# Mutations in a minibinder against a Streptomyces single-stranded DNA-binding protein

Target, single-stranded DNA-binding protein from Streptomyces: MNETMVCVVGNVATQPVCRELSTGSSARFRLAVTSRYWDREKNEWTDGHTNFFTVWARRTLAANVASSVSLGDPVVVQGRLKVRTEQRDGQSRASADVDAVAIGHDLSRGTSAFRRTPRGEAPGADRPPSQPEPTWETPPPGDRLDPAAELRPEPAGVT

Starting minibinder: SAEALRRGQRAVRVLAPYLVHAARNGEEDEQAPVAPRMSPRIRRFFGRQVLRHGRGLSRLETRRLIRIIEEFDRAAPSAEFRELLAELRARQ

Predicted structure:
């Protein structure tokens, strides 16, 4: 079956809580996605309509969301969209659910501190960050080889 | 602190309209009705936001919103939630 993959950006509208089910960890929260438009009279960006999504996180993502994401936080959610229609009080109502694949803080709106998941310490999480290595980025004339020396830089893999 | 106050206000600006949306659409049983911890000052701001966003709700929708706030007051009793409930009940 074809899945509808979406990337939605908004603010957490209910506090995520991780619960343990027989199928593993699960967390749910609502996400508010507000459109913005330029208001010519005020010469400023103005908030428009808000859509609400239900975001579902499972297994390891559920625990990580519950410990990392709080009510009000700006987030990006990538996942599978499902739209359901229900009858309530004689009216059809649609709800939008996202089964999340990835969730992160929206860094255009602030900073976030990352910590790697500790459980099952990645096998091969060779603990040296240290790769004291590489010395290459400024050379010794003729030898700068490896961009991997600085821990950070591997953003240096930026091109 | 000033930082904590701003953070609480930002959270309330998202939560309050969501609760009104849930009441309008009959979705209150699908959200975890976990009352977030709030200082009294944040609870007063929350009440103002709920009253503002809740203008124009029908009697049924207002009753649903009342039930949501009753759960918050049950979980963390406060004068601010009871004042909010009184205002919402007056609208019915």
């Amino acid at each position: 079956m074809n899945e509808t993959m979406v990337c939605v950006v908004g603010n957490v509208a209910t506090q995520p809580v991780c619960r343990e089910l027989s199928t593993g960890s699960s967390a749910r929260f609502r996400l508010a996605v507000t459109s913005r438009y330029w208001d010519r009279e005020k010469n400023e960006w103005t908030d428009g309509h808000t859509n609400f999504f239900t975001v579902w996180a499972r297994r390891t993502l559920a625990a990580n969301v519950a410990s990392s994401v709080s009510l009000g936080d700006p987030v990006v959610v990538q996942g599978r969209l499902k739209v359901r229609t229900e009858q309530r009080d004689g009216q059809s109502r649609a709800s939008a659910d996202v089964d999340a694949v990835a969730i992160g803080h929206d860094l255009s709106r602030g900073t976030s501190a990352f910590r790697r998941t500790p459980r099952g310490e990645a096998p091969g999480a060779d603990r040296p960050p240290s790769q004291p290595e590489p010395t290459w980025e400024t050379p010794p004339p003729g030898d700068r080889l490896d961009p991997a020396a600085e821990l950070r830089p591997e953003p240096a893999g930026v091109t | 602190s000033a930082e904590a106050l701003r953070r609480g206000q930002r959270a309330v600006r998202v939560l309050a309209p969501y609760l009104v949306h849930a009441a309008r659409n009959g979705e209150e049983d699908e959200q975890a009705p976990v009352a977030p911890r709030m200082s009294p000052r944040i609870r007063r701001f929350f009440g103002r936001q709920v009253l503002r966003h809740g203008r124009g709700l029908s009697r049924l929708e207002t009753r649903r919103l009342i039930r949501i706030i009753e759960e918050f007051d049950r979980a963390a009793p406060s004068a601010e939630f009871r004042e909010l409930l009184a205002e919402l009940r007056a609208r019915q």

All structures and binding outcomes described here were predicted by computation, and none was measured.

## Binder helices 1 and 3

Design 1 introduced Y18F into helix 1 of the starting binder, where the tyrosine lay against target A13, T14, R30 and F52 and hydrogen-bonded to R30. Predicted binding was unchanged, and the mutation was not kept. Phenylalanine lost the hydrogen bond but met the same residues, suggesting that the ring mattered more than the hydroxyl.

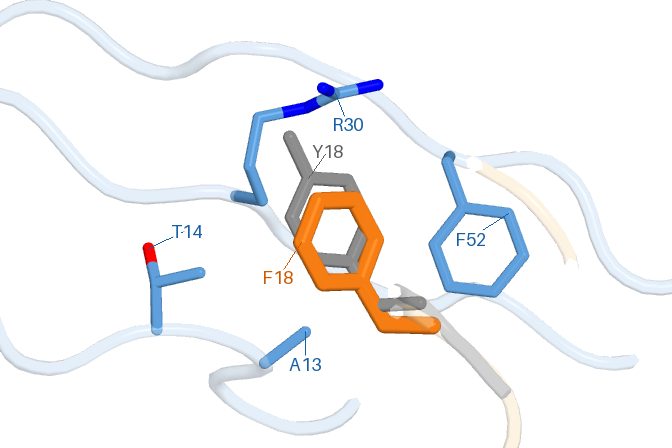
Binder Y18F beside target A13, T14, R30 and F52, with the old side chain in gray, the new one in orange and target residues in blue. Only one of the repeated predictions is pictured each time, with dashes for its possible hydrogen bonds; the text follows the consensus of the predictions, so the two can differ.

Design 2 made I42T in helix 3, at a residue with no lasting hold on the target. The model found it about as likely to bind as the starting binder, which remained the current lead. The binder settled in a different position, but threonine also stayed clear of the target.

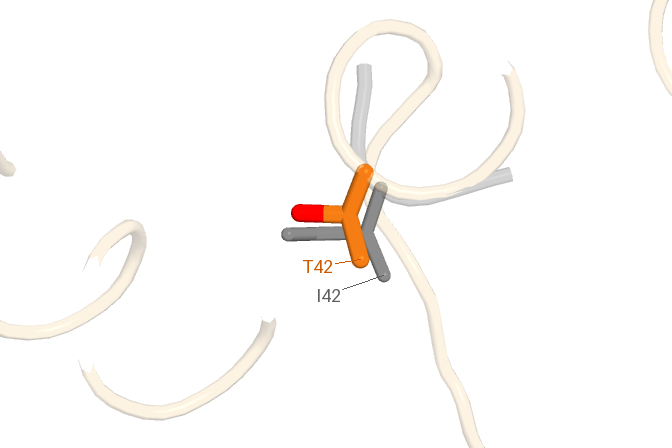
Binder I42T, with no target residue near enough to show.

Design 3 carried A11G, removing a helix 1 methyl group that rested on target L71. It was predicted to bind more tightly and became the current lead. Glycine only grazed target L71 and G72. Although glycine usually destabilizes a helix, the missing side chain may have eased a close approach to this target loop.

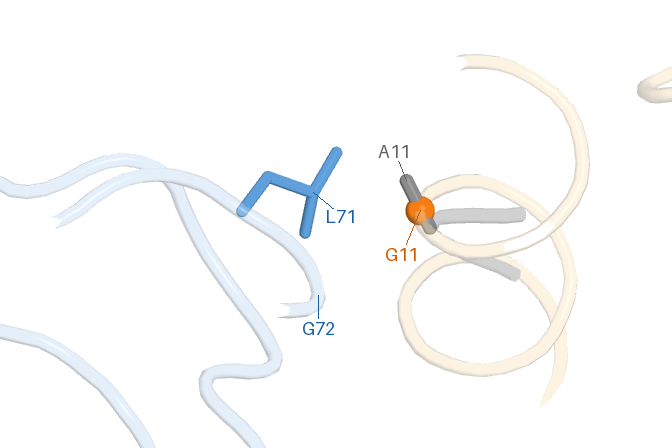
Binder A11G next to target L71 and G72.

Design 4 applied Y18F to the new lead, whose tyrosine still met target A13, T14, R30 and F52. The mutation was computed to be neutral and was set aside. The ring contacts survived without the hydrogen bond to R30. Elsewhere, binder R64 formed a salt bridge with target D89, to no evident net benefit.

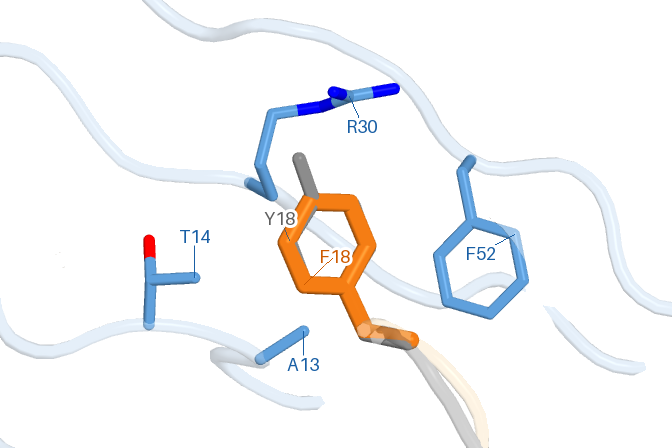
Binder Y18F among target A13, T14, R30 and F52.

In design 5, I42T was added to the current lead, where the isoleucine again lay outside the interface. Predicted binding stayed about level, and the lead was retained. Threonine did not engage the target either, which probably explains the tolerance.

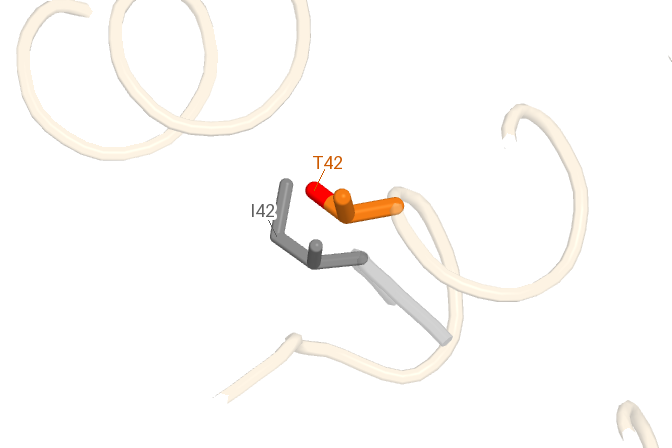
The I42T site in the binder, with no target residue in drawing range.

Design 6 introduced G54S at another helix 3 position that made no persistent target contact. It was neither more nor less likely to bind, by the model, and was not adopted. The serine likewise found no partner on the target.

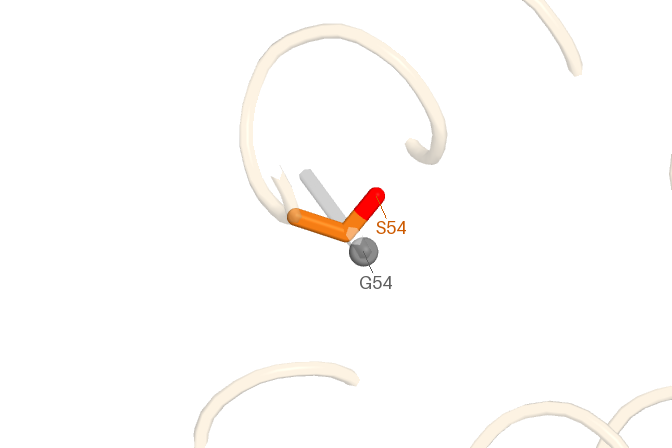
Binder G54S, too far from the target for any of its residues to appear.

## Binder helix 1 and the following loop

Design 7 combined R10W and Q31N. Binder R10, in helix 1, only brushed target G72. Binder Q31, in the loop, lay along target R19 and hydrogen-bonded to it, and also made a backbone hydrogen bond with target R28. The pair was computed to be unfavorable and was discarded. Tryptophan made no lasting contact, while asparagine just skimmed R19 and R28. The shorter amide may have lacked the reach to maintain the loop's bonds, though neither mutation was tested alone.

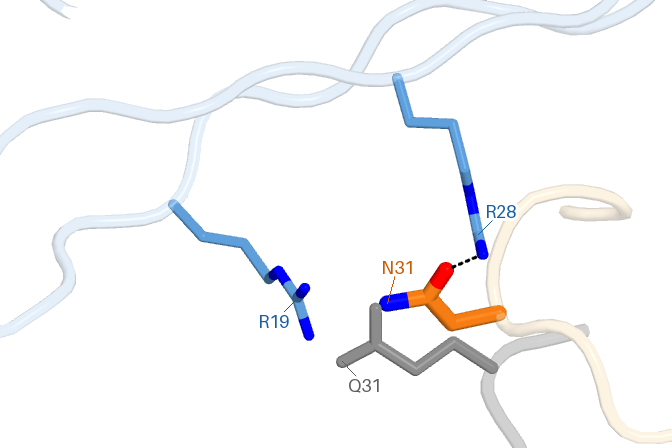
Binder Q31N beside target R19 and R28.

## The target surface around N11, A13 and G72

Design 8 paired V14F with I42T. Binder V14, in helix 1, sat against target N11 and A13, whereas I42 lay away from the interface. Predicted binding was improved, and both mutations passed into the current lead. Phenylalanine kept the valine's contacts and extended to target G72, and binder Q31 gained packing and a further hydrogen bond with target R28. T42 remained out of contact. Because I42T alone had been neutral on the same lead, the gain probably came from F14, whose broad ring could cover a surface left open by small alanine and glycine residues.

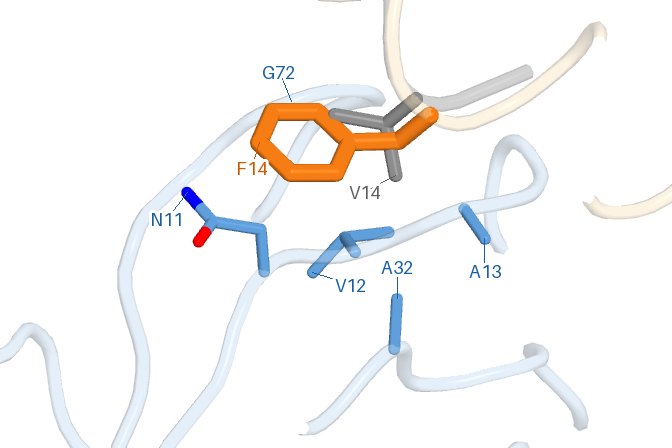
Binder V14F over target N11, V12, A13, A32 and G72.

Design 9 made F14M, replacing the ring that spanned target N11, A13 and G72. It was predicted to bind more weakly, so F14 stayed. Methionine reached N11 and A13 but not G72, and the binder moved on the target. A flexible hydrophobic chain appeared to be an incomplete substitute for a flat, rigid ring.

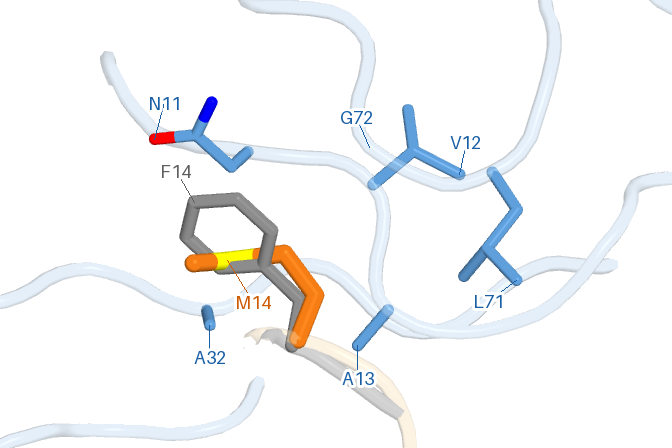
Binder F14M near target N11, A13 and G72, with the old binder superposed on the new pose.

Design 10 changed two helix 1 residues through Y18R and R24A. The tyrosine had contacted target A13, T14, R30 and F52, and the arginine had lightly touched target R93. This design was less likely to bind, by the model, and was dropped. R18 lost T14 and the hydrogen bond to R30, and brought a positive charge close to that target arginine. A24 made no stable contact, and binder Q31 gave up its recently gained interactions with target R28. Repulsion at position 18 was a plausible cause, but its effect could not be separated from that of R24A.

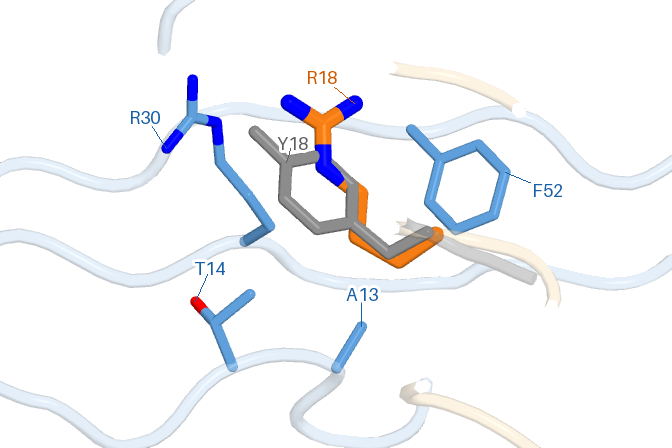
Binder Y18R beside target A13, T14, R30 and F52.

Design 11 carried F14R, again exchanging the ring that lay over target N11, A13 and G72. Predicted binding was greatly reduced, and the current lead stood. Arginine touched and hydrogen-bonded to N11, but left A13 and G72 and came near the like charge of target R109. Binder Q31 also lost its backbone hydrogen bond with target R28. The new polar bond evidently could not offset poorer packing and probable repulsion.

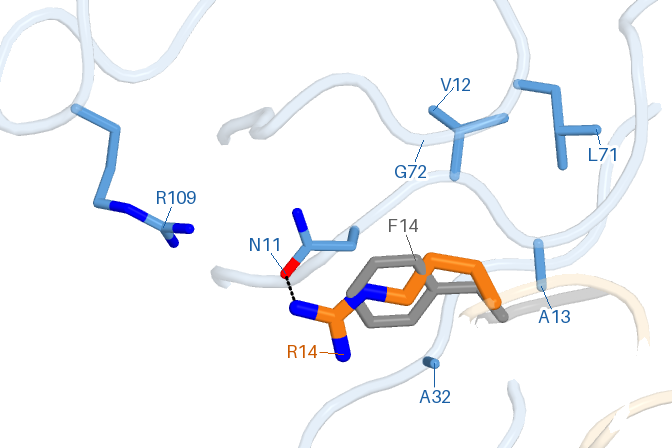
Binder F14R with target N11, A13, G72 and R109.

Design 12 introduced R10I where the arginine made only glancing contact with target G72. The computed effect was negligible, and the mutation was not retained. Isoleucine touched G72 just as lightly, suggesting that this peripheral position contributed little with either side chain.

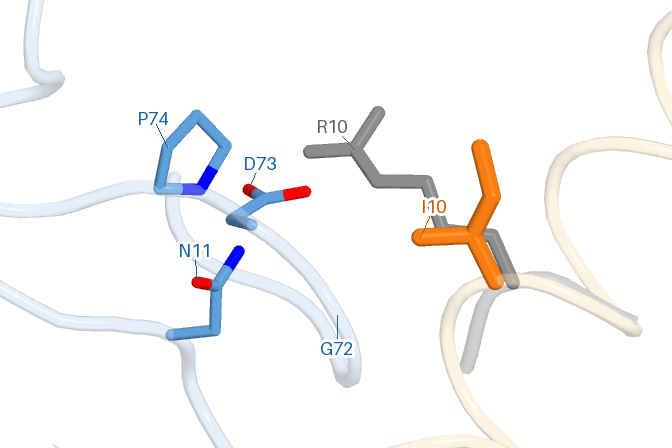
Binder R10I near target N11, G72, D73 and P74.

Design 13 combined G11A and F14A. The glycine had grazed target L71 and G72, and the phenylalanine had covered N11, A13 and G72. The result was much less likely to bind, by the model, and neither mutation was kept. Binder A11 again rested on target L71, while binder A14 reached only A13, and the backbone hydrogen bond between binder Q31 and target R28 disappeared. Both mutations undid features associated with earlier predicted gains, so both may have contributed, in unknown proportions.

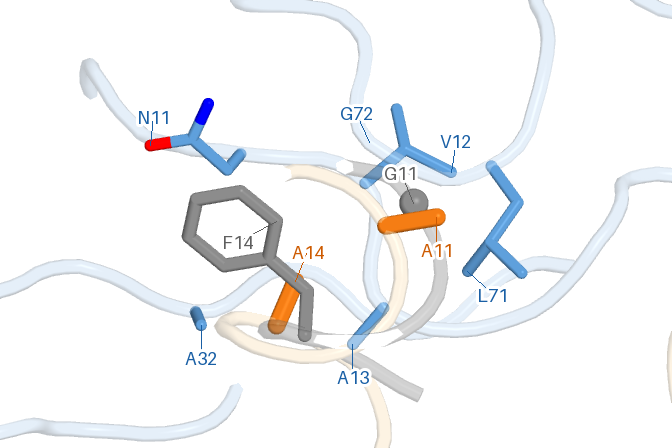
Binder F14A and G11A facing target N11, A13, L71 and G72.

## Binder helices 1, 2 and 4

Design 14 joined Y18F to L60A. Binder Y18 held its usual place against target A13, T14, R30 and F52, while L60, in helix 4, had no regular target partner. Predicted binding was essentially unchanged, leaving the current lead in place. F18 once more preserved the packing without the hydrogen bond, and A60 stayed off the interface, consistent with a minor role for both the hydroxyl and the leucine.

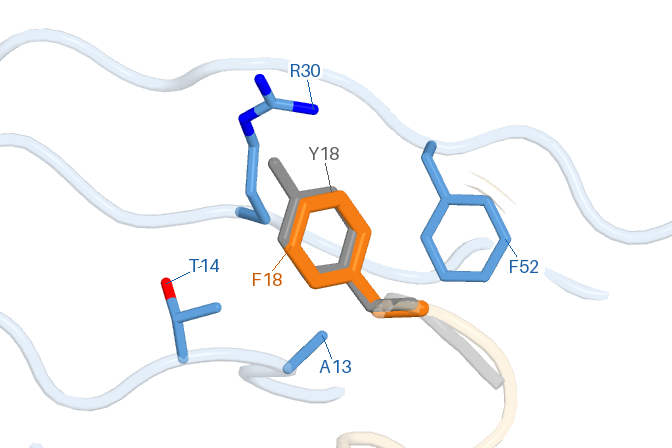
Binder Y18F against target A13, T14, R30 and F52.

Design 15 made V34F in helix 2, where the valine leaned on target V17. The mutation was computed to be favorable, and this design became the current lead. The binder shifted, with F34 now lying against target Q15 and L71. In the binder's loop, E28 gained a backbone hydrogen bond with target R30, and E30 formed a salt bridge with target R28. Binder Q31 moved onto target T14 and lost its hydrogen bonds to R28, while binder Y18 left A13. The benefit may have come from both the ring's packing and the altered fit of the acidic loop against the target arginines.

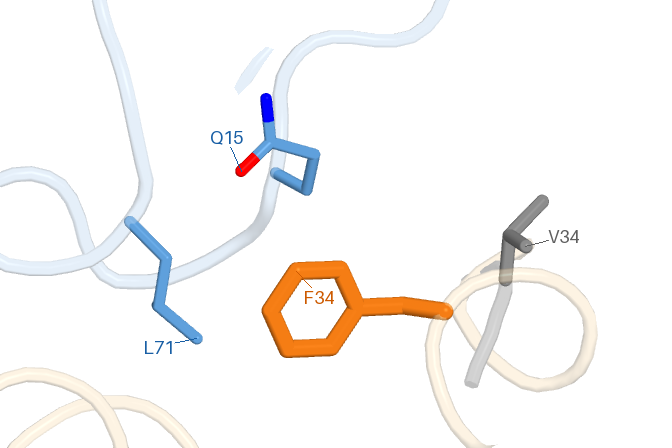
Binder V34F beside target Q15 and L71, with the old binder overlaid on the new pose.

Design 16 introduced L15M in helix 1, at a leucine that pressed against target L71. It was predicted to bind more weakly and was not carried forward. Methionine still met L71, but the binder changed position. Binder Y18 regained target A13, whereas binder E28 lost its backbone hydrogen bond with target R30, and binder Q31 lost both its packing with target T14 and its hydrogen bond to the Q15 backbone. The branched leucine may have been better at holding the arrangement that supported these loop contacts.

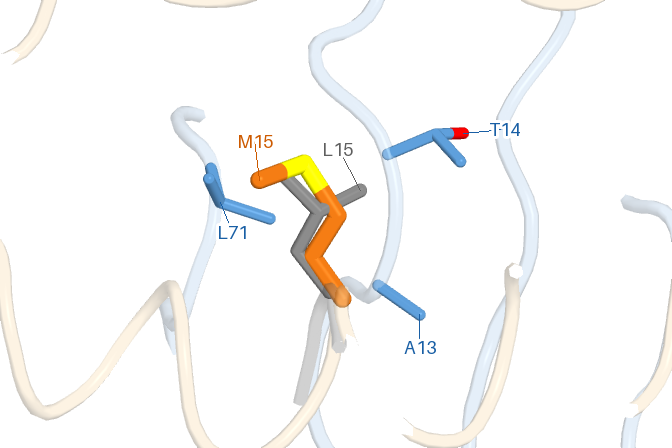
Binder L15M near target A13, T14 and L71.

Design 17 combined F14Y and Y18F. In the current lead, F14 contacted target N11 and A13, and Y18 contacted T14, R30 and F52, with a hydrogen bond to R30. Predicted binding was reduced, and the pair was rejected. Y14 kept its packing and hydrogen-bonded to N11, while F18 picked up A13 but no longer hydrogen-bonded to R30. The binder also moved, breaking the links from its E28 to target R30, its E30 to target R28 and its Q31 to target Q15. Earlier tolerance of Y18F pointed toward the hydroxyl at position 14 as the cause, although Y18F was never tested alone on this lead.

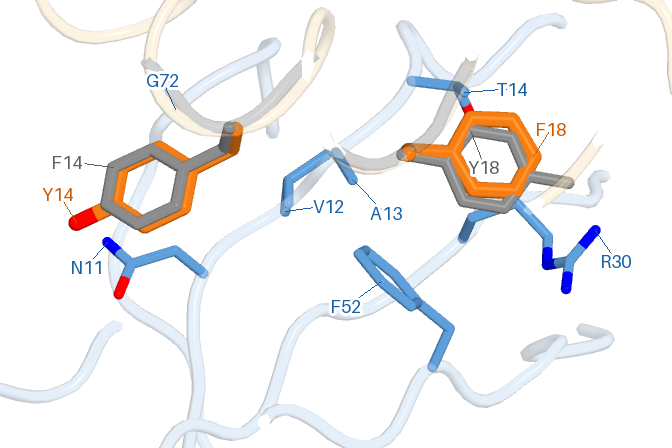
Binder F14Y and Y18F near target N11, A13, T14, R30 and F52, with the old binder superposed on the new pose.

## The complete interface

Design 15 was the best overall, carrying A11G, V14F, V34F and the apparently neutral I42T. It was predicted to bind far more tightly than the starting binder, with a confidently modelled interface.

Final minibinder: SAEALRRGQRGVRFLAPYLVHAARNGEEDEQAPFAPRMSPRTRRFFGRQVLRHGRGLSRLETRRLIRIIEEFDRAAPSAEFRELLAELRARQ

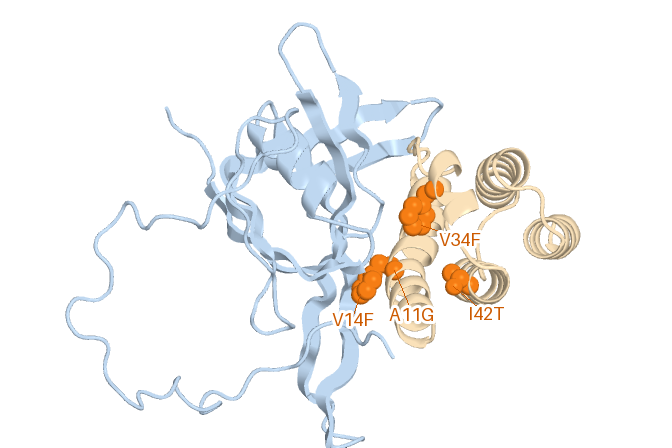
The whole final complex, with the target in pale blue, the binder in pale orange and side chains that differ from the start as orange spheres.

Along binder helix 1, the predictions favored glycine at position 11 near target L71 and G72, phenylalanine at 14 over N11 and A13, and leucine at 15 against L71. Position 18 accepted either tyrosine or phenylalanine beside target T14, R30 and F52 in the earlier leads, and binder H21 also contacted F52. In helix 2, phenylalanine was preferred to valine at position 34, where it met target Q15 and L71.

The best model complemented this packing with an acidic, polar binder loop. Its E27 formed a salt bridge with target R30, its E28 made a backbone hydrogen bond with the same arginine, and its E30 paired with target R19 and R28 while resting on V17. Binder Q31 lay against target T14 and Q15 and hydrogen-bonded to the Q15 backbone. The three glutamates were never mutated, so their importance was inferred from contacts alone.

The predictions argued most strongly against arginine at binder position 14, and also against methionine at 14 or 15. Alanine at 11 was less favorable than glycine. Alanine or tyrosine at 14, arginine at 18 and asparagine at 31 were suspect, but each appeared only alongside another mutation. Overall, the model favored well-fitted nonpolar side chains over the target's N11, A13 and L71 surface, with negative rather than positive charge facing its arginines.